Client: A loop on my target, the sulfur reduction protein DsrE from Shewanella, presents a proline beside a tyrosine, and my nanobody sits against it.

The target is: MKQIAVIFRTAPHRNGKAREGLEFALLAANLDQQVSLIFLDEGIFNLLAAQQPELIGNKDYIASFKAVDFYDIEPVLVAEEALAKFSLTQADLLYPASVSNAASIQQHLQSVDEVLVF

The starting nanobody is: QVQLVESGGGLVQAGGSLRLSCAASGSTSIAGIMGWYRQAPGKQREVVATSYLKMGPSYADSVKGRFTISRDNDKNTVDLQMNNLKPEDTADYYCRAVIIDSSGTRVKYWGQGTQVTVSS

Modelled complex:
Amino acid sequence: MKQIAVIFRTAPHRNGKAREGLEFALLAANLDQQVSLIFLDEGIFNLLAAQQPELIGNKDYIASFKAVDFYDIEPVLVAEEALAKFSLTQADLLYPASVSNAASIQQHLQSVDEVLVF
Amino acid sequence: QVQLVESGGGLVQAGGSLRLSCAASGSTSIAGIMGWYRQAPGKQREVVATSYLKMGPSYADSVKGRFTISRDNDKNTVDLQMNNLKPEDTADYYCRAVIIDSSGTRVKYWGQGTQVTVSS
Repeated sequence: MKQIAVIFRTAPHRNGKAREGLEFALLAANLDQQVSLIFLDEGIFNLLAAQQPELIGNKDYIASFKAVDFYDIEPVLVAEEALAKFSLTQADLLYPASVSNAASIQQHLQSVDEVLVF
Repeated sequence: QVQLVESGGGLVQAGGSLRLSCAASGSTSIAGIMGWYRQAPGKQREVVATSYLKMGPSYADSVKGRFTISRDNDKNTVDLQMNNLKPEDTADYYCRAVIIDSSGTRVKYWGQGTQVTVSS
């Protein structure tokens, strides 16, 4: 069992990378890998995607996010500095995530076997 | 100390209804996710229905149209209304919650389970 961290740095509707990252995370978890999710920079908007009025792939993306609960995907981390930058708090997120500082995120990333950035 | 307390299980005839309830006692915050899982003898635990604080609910295909999940955020409770019950719905039903604790950490909790038996 490999430990794989999937980092999201881009917003959900910018270029399809966030959707690709979530699909990879679900596939890896389905193949019995230990997957964690980390939301940095504009990637934190993935935790708000269902509230966007654009409806760009919204239904399919929501379904994919709900699938995270089916698998044992942990931890789910959001960078506190990214939340602060965009004047958001944990209460603004539609999906619960642990608010983490840069040092804690760095320590987690050093503990995994693979890191993928989307 | 957060505890999930389930109630409402029991014996029911096929075609009947039951309402399960679960309360997240001891929590200082509203659960972001609350839901129901079930495990039948000899089978893996499976998700039945999930209620999200800020998204619409989800259901297993096998229960869509028959089961309805609802929550009361003031009481930090989640209910599962089970209609048109079938013998294959017989299982132990477990409540689950995802709660952000006072330090901002995502924590998962499980209840002890409540037995549902559907007789033909």

Consultant: That is target P96, next to Y95, numbering each chain sequentially rather than by an antibody scheme. All structures and outcomes here are model predictions, untested by experiment.

Client: What does the edit T105R in the binder's CDR3 do?

Consultant: It is expected to make little difference, so the starting design remains the current lead. Threonine and arginine alike only graze target S98.

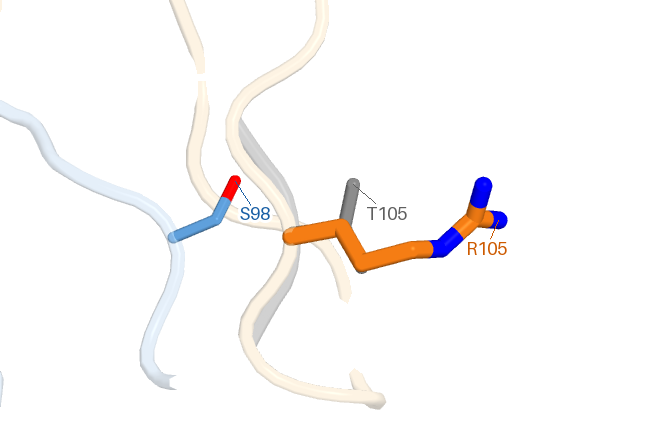
T105R near target S98, with the old side chain gray, the new one orange and the target blue. Only one of the repeated predictions is pictured each time, with dashes for its possible hydrogen bonds; the text goes by what most predictions agree on, which may be fewer bonds.

Client: And Y52E+T105Y, in CDR2 and CDR3?

Consultant: That design is expected to hurt badly. Binder Y52 rested against target K66 while T105 skimmed S98, but now no reliable pose emerges, and blame can't be divided between the edits.

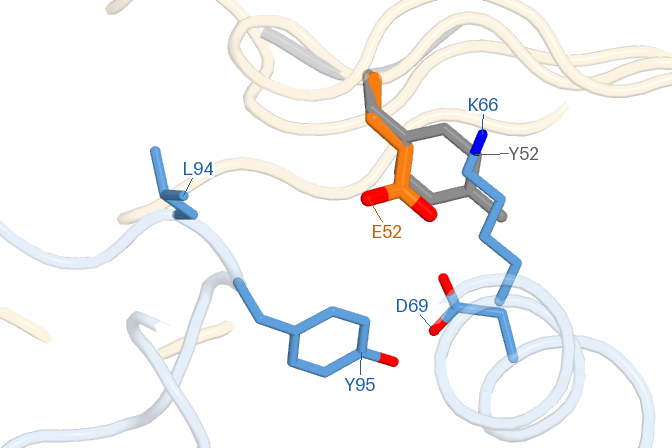
Y52E with target K66, D69, L94 and Y95.

Client: What about V98I in CDR3?

Consultant: This is expected to help, and it becomes the current lead. Both residues lie against target P96, and the extra carbon may fit that nonpolar ring more snugly. Binder M55 loses its contact with target L94.

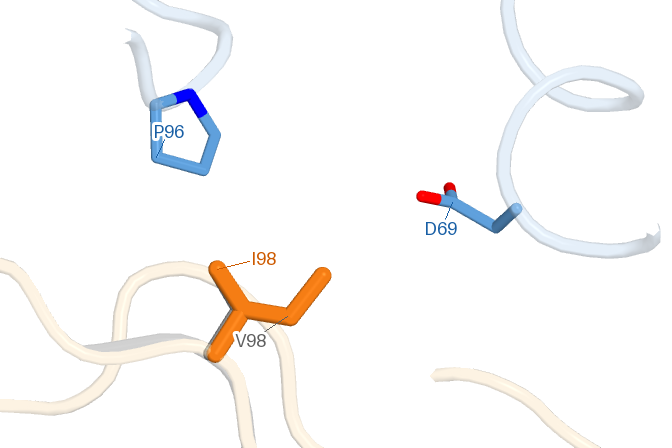
V98I with target D69 and P96.

Client: How does G56S+R106L, in CDR2 and CDR3, compare?

Consultant: It is expected to hurt severely, leaving no dependable pose. The backbone of binder G56 hydrogen-bonded to target K66, while R106 lay along V76, A97 and S98 and hydrogen-bonded with P96 and S98. Leucine lacks arginine's reach and polar tip, but losing the flexible glycine could also matter.

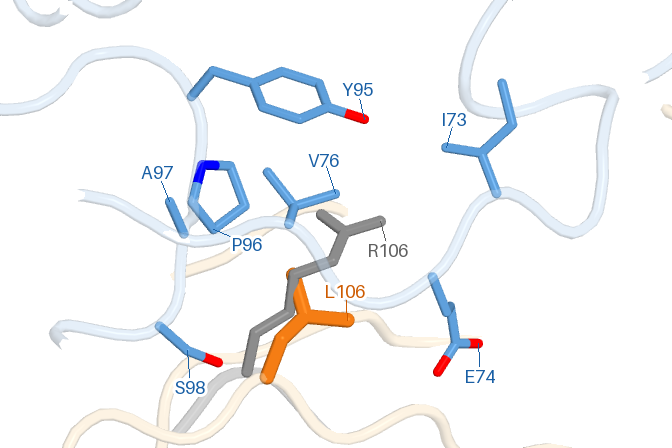
R106L overlaid on the earlier design's pose, with target E74, V76 and Y95 through S98.

Client: And K54I in CDR2?

Consultant: Expect it to hurt a great deal. The binder's lysine hydrogen-bonded to the backbone of target A91 and L93. Isoleucine keeps the L94 contact and adds A49, but its side chain cannot donate hydrogen bonds, which probably explains the cost.

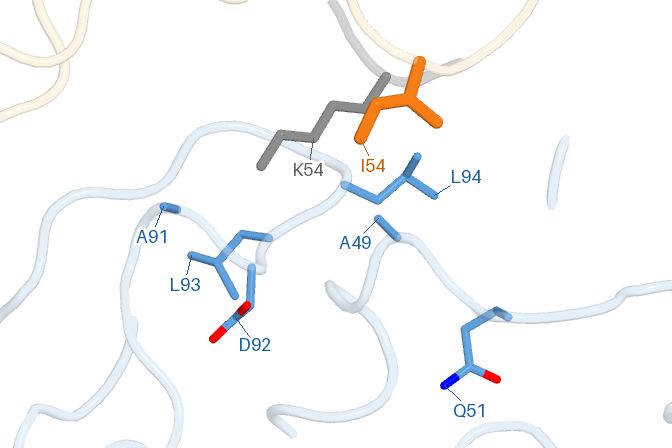
K54I with target A49, A91, L93 and L94.

Client: What of M55Q, next door?

Consultant: It is expected to hurt. Methionine touched target A50, whereas glutamine touches Q51, and binder Y37 and Y52 lose their hydrogen bonds in the K66 and D69 area. A polar amide may seat this loop less well.

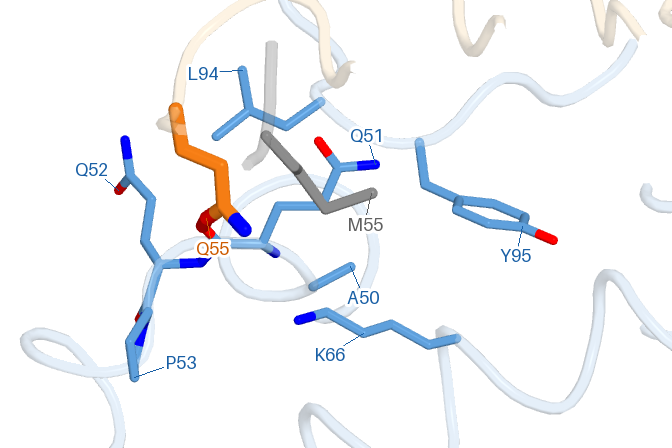
M55Q with target A50, Q51, K66 and L94.

Client: Suppose the design has P57Y+I100M, in CDR2 and CDR3?

Consultant: The pair is expected to hurt considerably. Binder P57 brushed target K66, but tyrosine finds no lasting contact. Methionine touches target Q90 and P96, as isoleucine did. Binder G56 loses its bond to K66 while M55 gains contacts, so the cause is unclear.

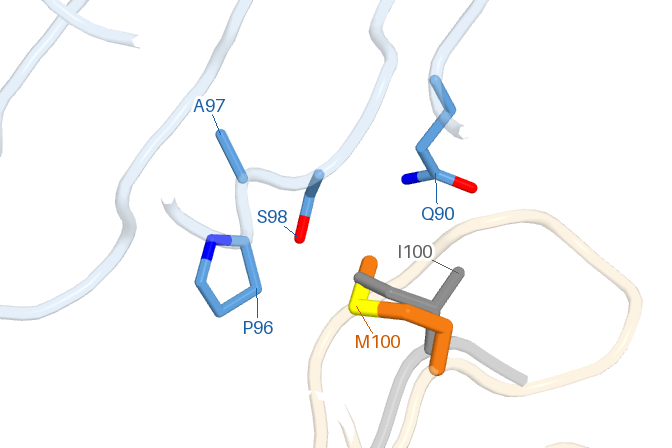
I100M with target Q90 and P96.

Client: And G104Y+T105D in CDR3?

Consultant: Together they are expected to hurt. Tyrosine keeps the glycine's backbone pairing with target V99 and leans on Q90 and V99, but loses the hydrogen bond to Q90. Aspartate, like threonine, hardly reaches S98. Either edit could be responsible.

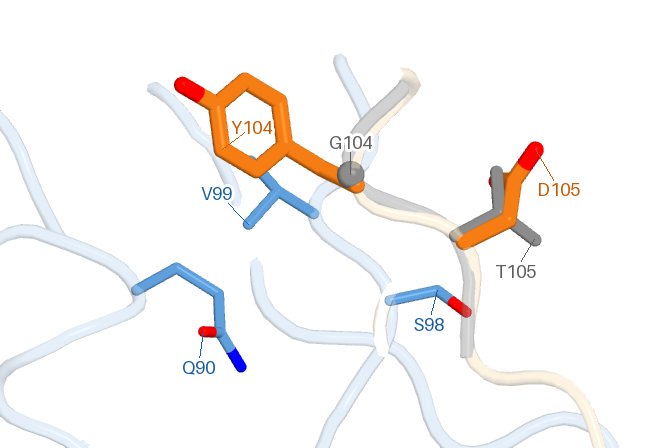
G104Y+T105D with target Q90, S98 and V99.

Client: What happens with G32R+P57E, in CDR1 and CDR2?

Consultant: This design is expected to help, and it takes over as the current lead. Binder G32 scarcely met target P96, while arginine lies against it and hydrogen-bonds to the L93 backbone. E57 only brushes K66, as proline did. Binder M55 takes over G56's bond to K66 and gains L94 and Y95. The arginine looks useful, though neither edit is seen alone.

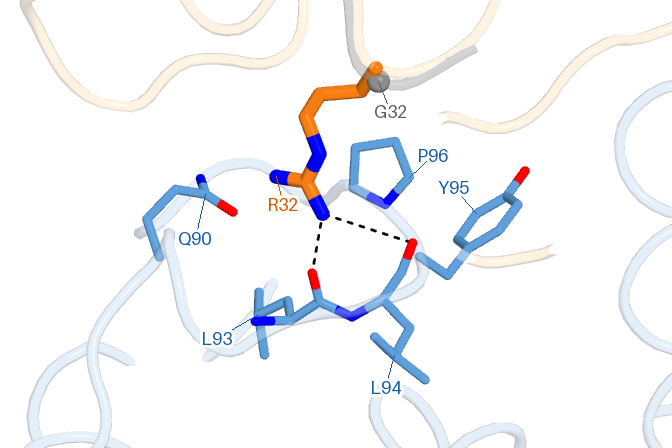
G32R with target Q90, L93 and P96.

Client: And Y52G?

Consultant: That edit is expected to hurt. The binder's tyrosine pressed against target K66, D69 and Y95 and hydrogen-bonded to the first two. Glycine holds none of these, presumably leaving a gap.

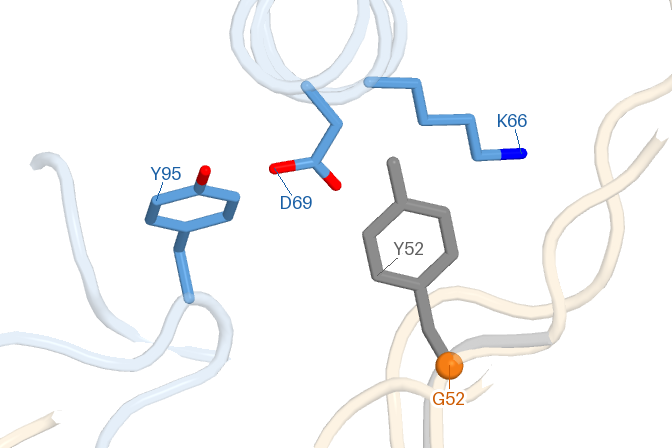
Y52G with target K66, D69 and Y95.

Client: What about M55G?

Consultant: It too is expected to hurt. Methionine nestled against target K66, L94 and Y95, while glycine makes no stable contact. Taken with M55Q, this suggests the position needs nonpolar bulk.

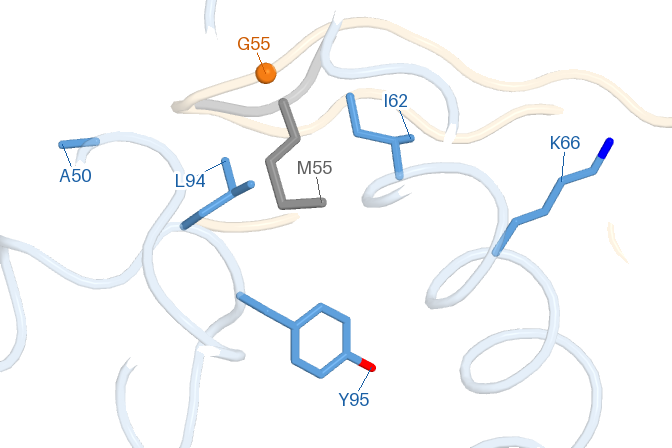
M55G with target K66, L94 and Y95.

Client: How does I33L+K54E, in CDR1 and CDR2, fare?

Consultant: It is expected to hurt sharply. Binder residue 33 moves from target Y95 and P96 to D69. Glutamate still touches L94 but cannot donate lysine's bond to the A91 backbone. Salt bridges from binder R96 to target D69 and binder K108 to target D72 also vanish. The damage could come from both edits.

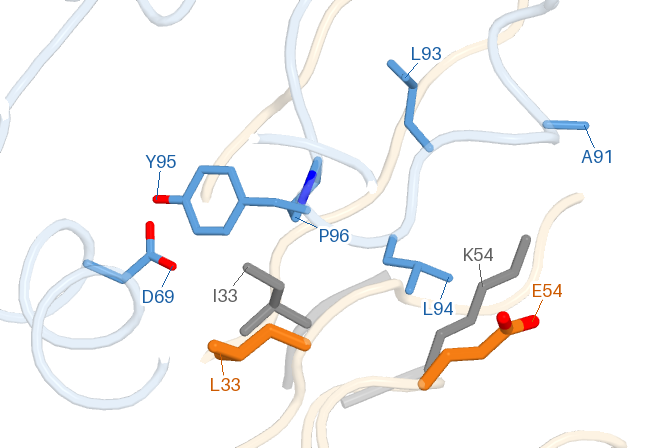
I33L+K54E with target D69, A91, L94, Y95 and P96.

Client: And T105R on the current lead?

Consultant: Here it is expected to help, and this design becomes the current lead. The arginine still only grazes target S98, so its own contacts don't explain the gain. Elsewhere, binder R32 gains a hydrogen bond to target Q90 and M55 reaches I62 and F65, while Y37 and Y52 each lose a bond.

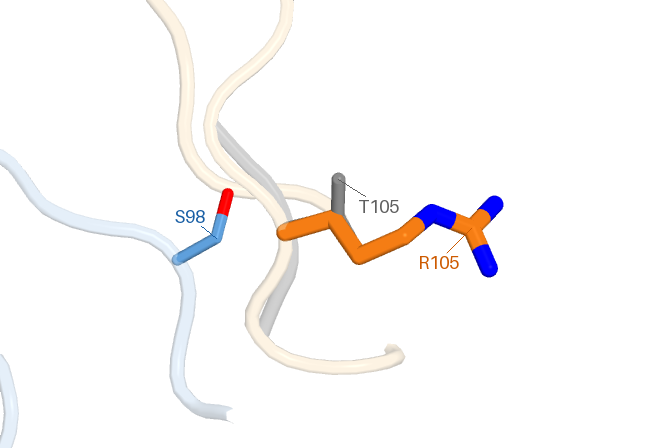
T105R near target S98.

Client: What does K54R do?

Consultant: No real change is expected, so the lysine stays. Arginine keeps the contact with target L94 and the bond to the A91 backbone, adding one to D92. Either long, positive donor seems to suit these carbonyls.

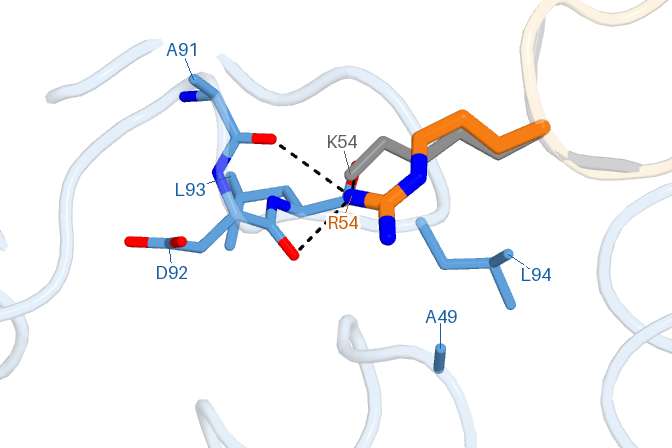
K54R with target A91, D92 and L94.

Client: And Y52E by itself?

Consultant: Alone, it is expected to hurt greatly. Tyrosine lay against target K66 and D69 and hydrogen-bonded to D69, whereas glutamate merely skims L94 and P96. Repulsion from D69 may explain why it costs more than glycine did.

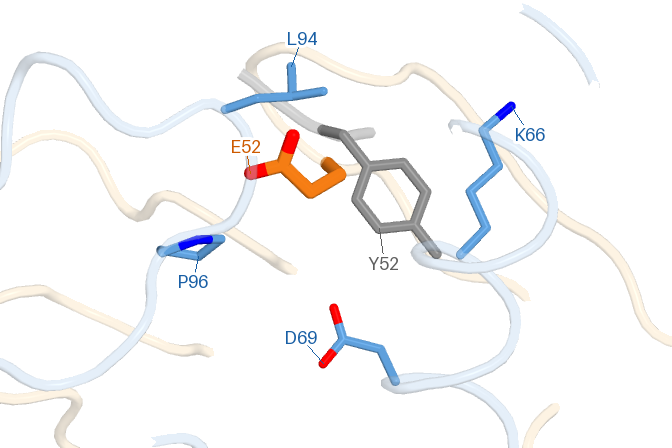
Y52E with target K66, D69, L94 and P96.

Client: What about Y52W+K54R?

Consultant: The combination is expected to hurt. Tryptophan touches target K66, D69 and F70 but lacks tyrosine's bond to D69, and R54 keeps L94 without bonding to A91. Since K54R alone is neutral, tryptophan is the likelier cause.

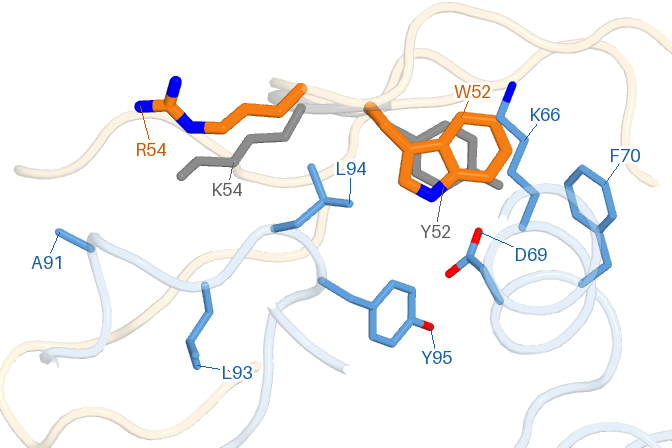
Y52W+K54R with target K66, D69, F70, A91 and L94.

Client: Which design is best overall?

Consultant: The one carrying G32R+P57E+V98I+T105R, which is predicted to be far better than the start and has a confidently modelled interface.

Its sequence is: QVQLVESGGGLVQAGGSLRLSCAASGSTSIARIMGWYRQAPGKQREVVATSYLKMGESYADSVKGRFTISRDNDKNTVDLQMNNLKPEDTADYYCRAIIIDSSGRRVKYWGQGTQVTVSS

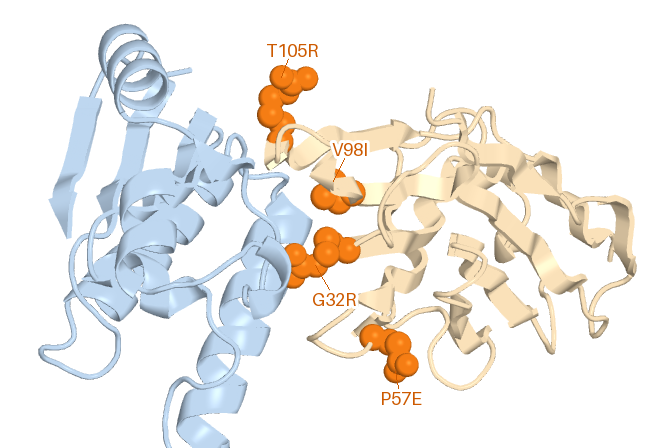
The whole final complex, with the target pale blue, the binder pale orange and side chains that differ from the start as orange spheres.

Client: So what does this target want from a binder?

Consultant: The predictions favor nonpolar cover for target Y95 and P96, supplied by binder I33 and I98, with M55 spanning target I62, F65, L94 and Y95. They favor tyrosine at binder position 52, pairing a ring against target K66 with a hydroxyl for D69.

Around that core, they favor long, positive side chains. Binder R32 and lysine or arginine at 54 reach the target backbone from Q90 to L93. Binder R96, R106 and K108 meet the acidic target residues D69, D72 and E74, and CDR3 pairs its backbone with target V99. Arginine at binder 105 helps only in the later background.

The predictions argue against glutamate, glycine and probably tryptophan at binder 52, against losing the donor at 54, and against glutamine or glycine at 55.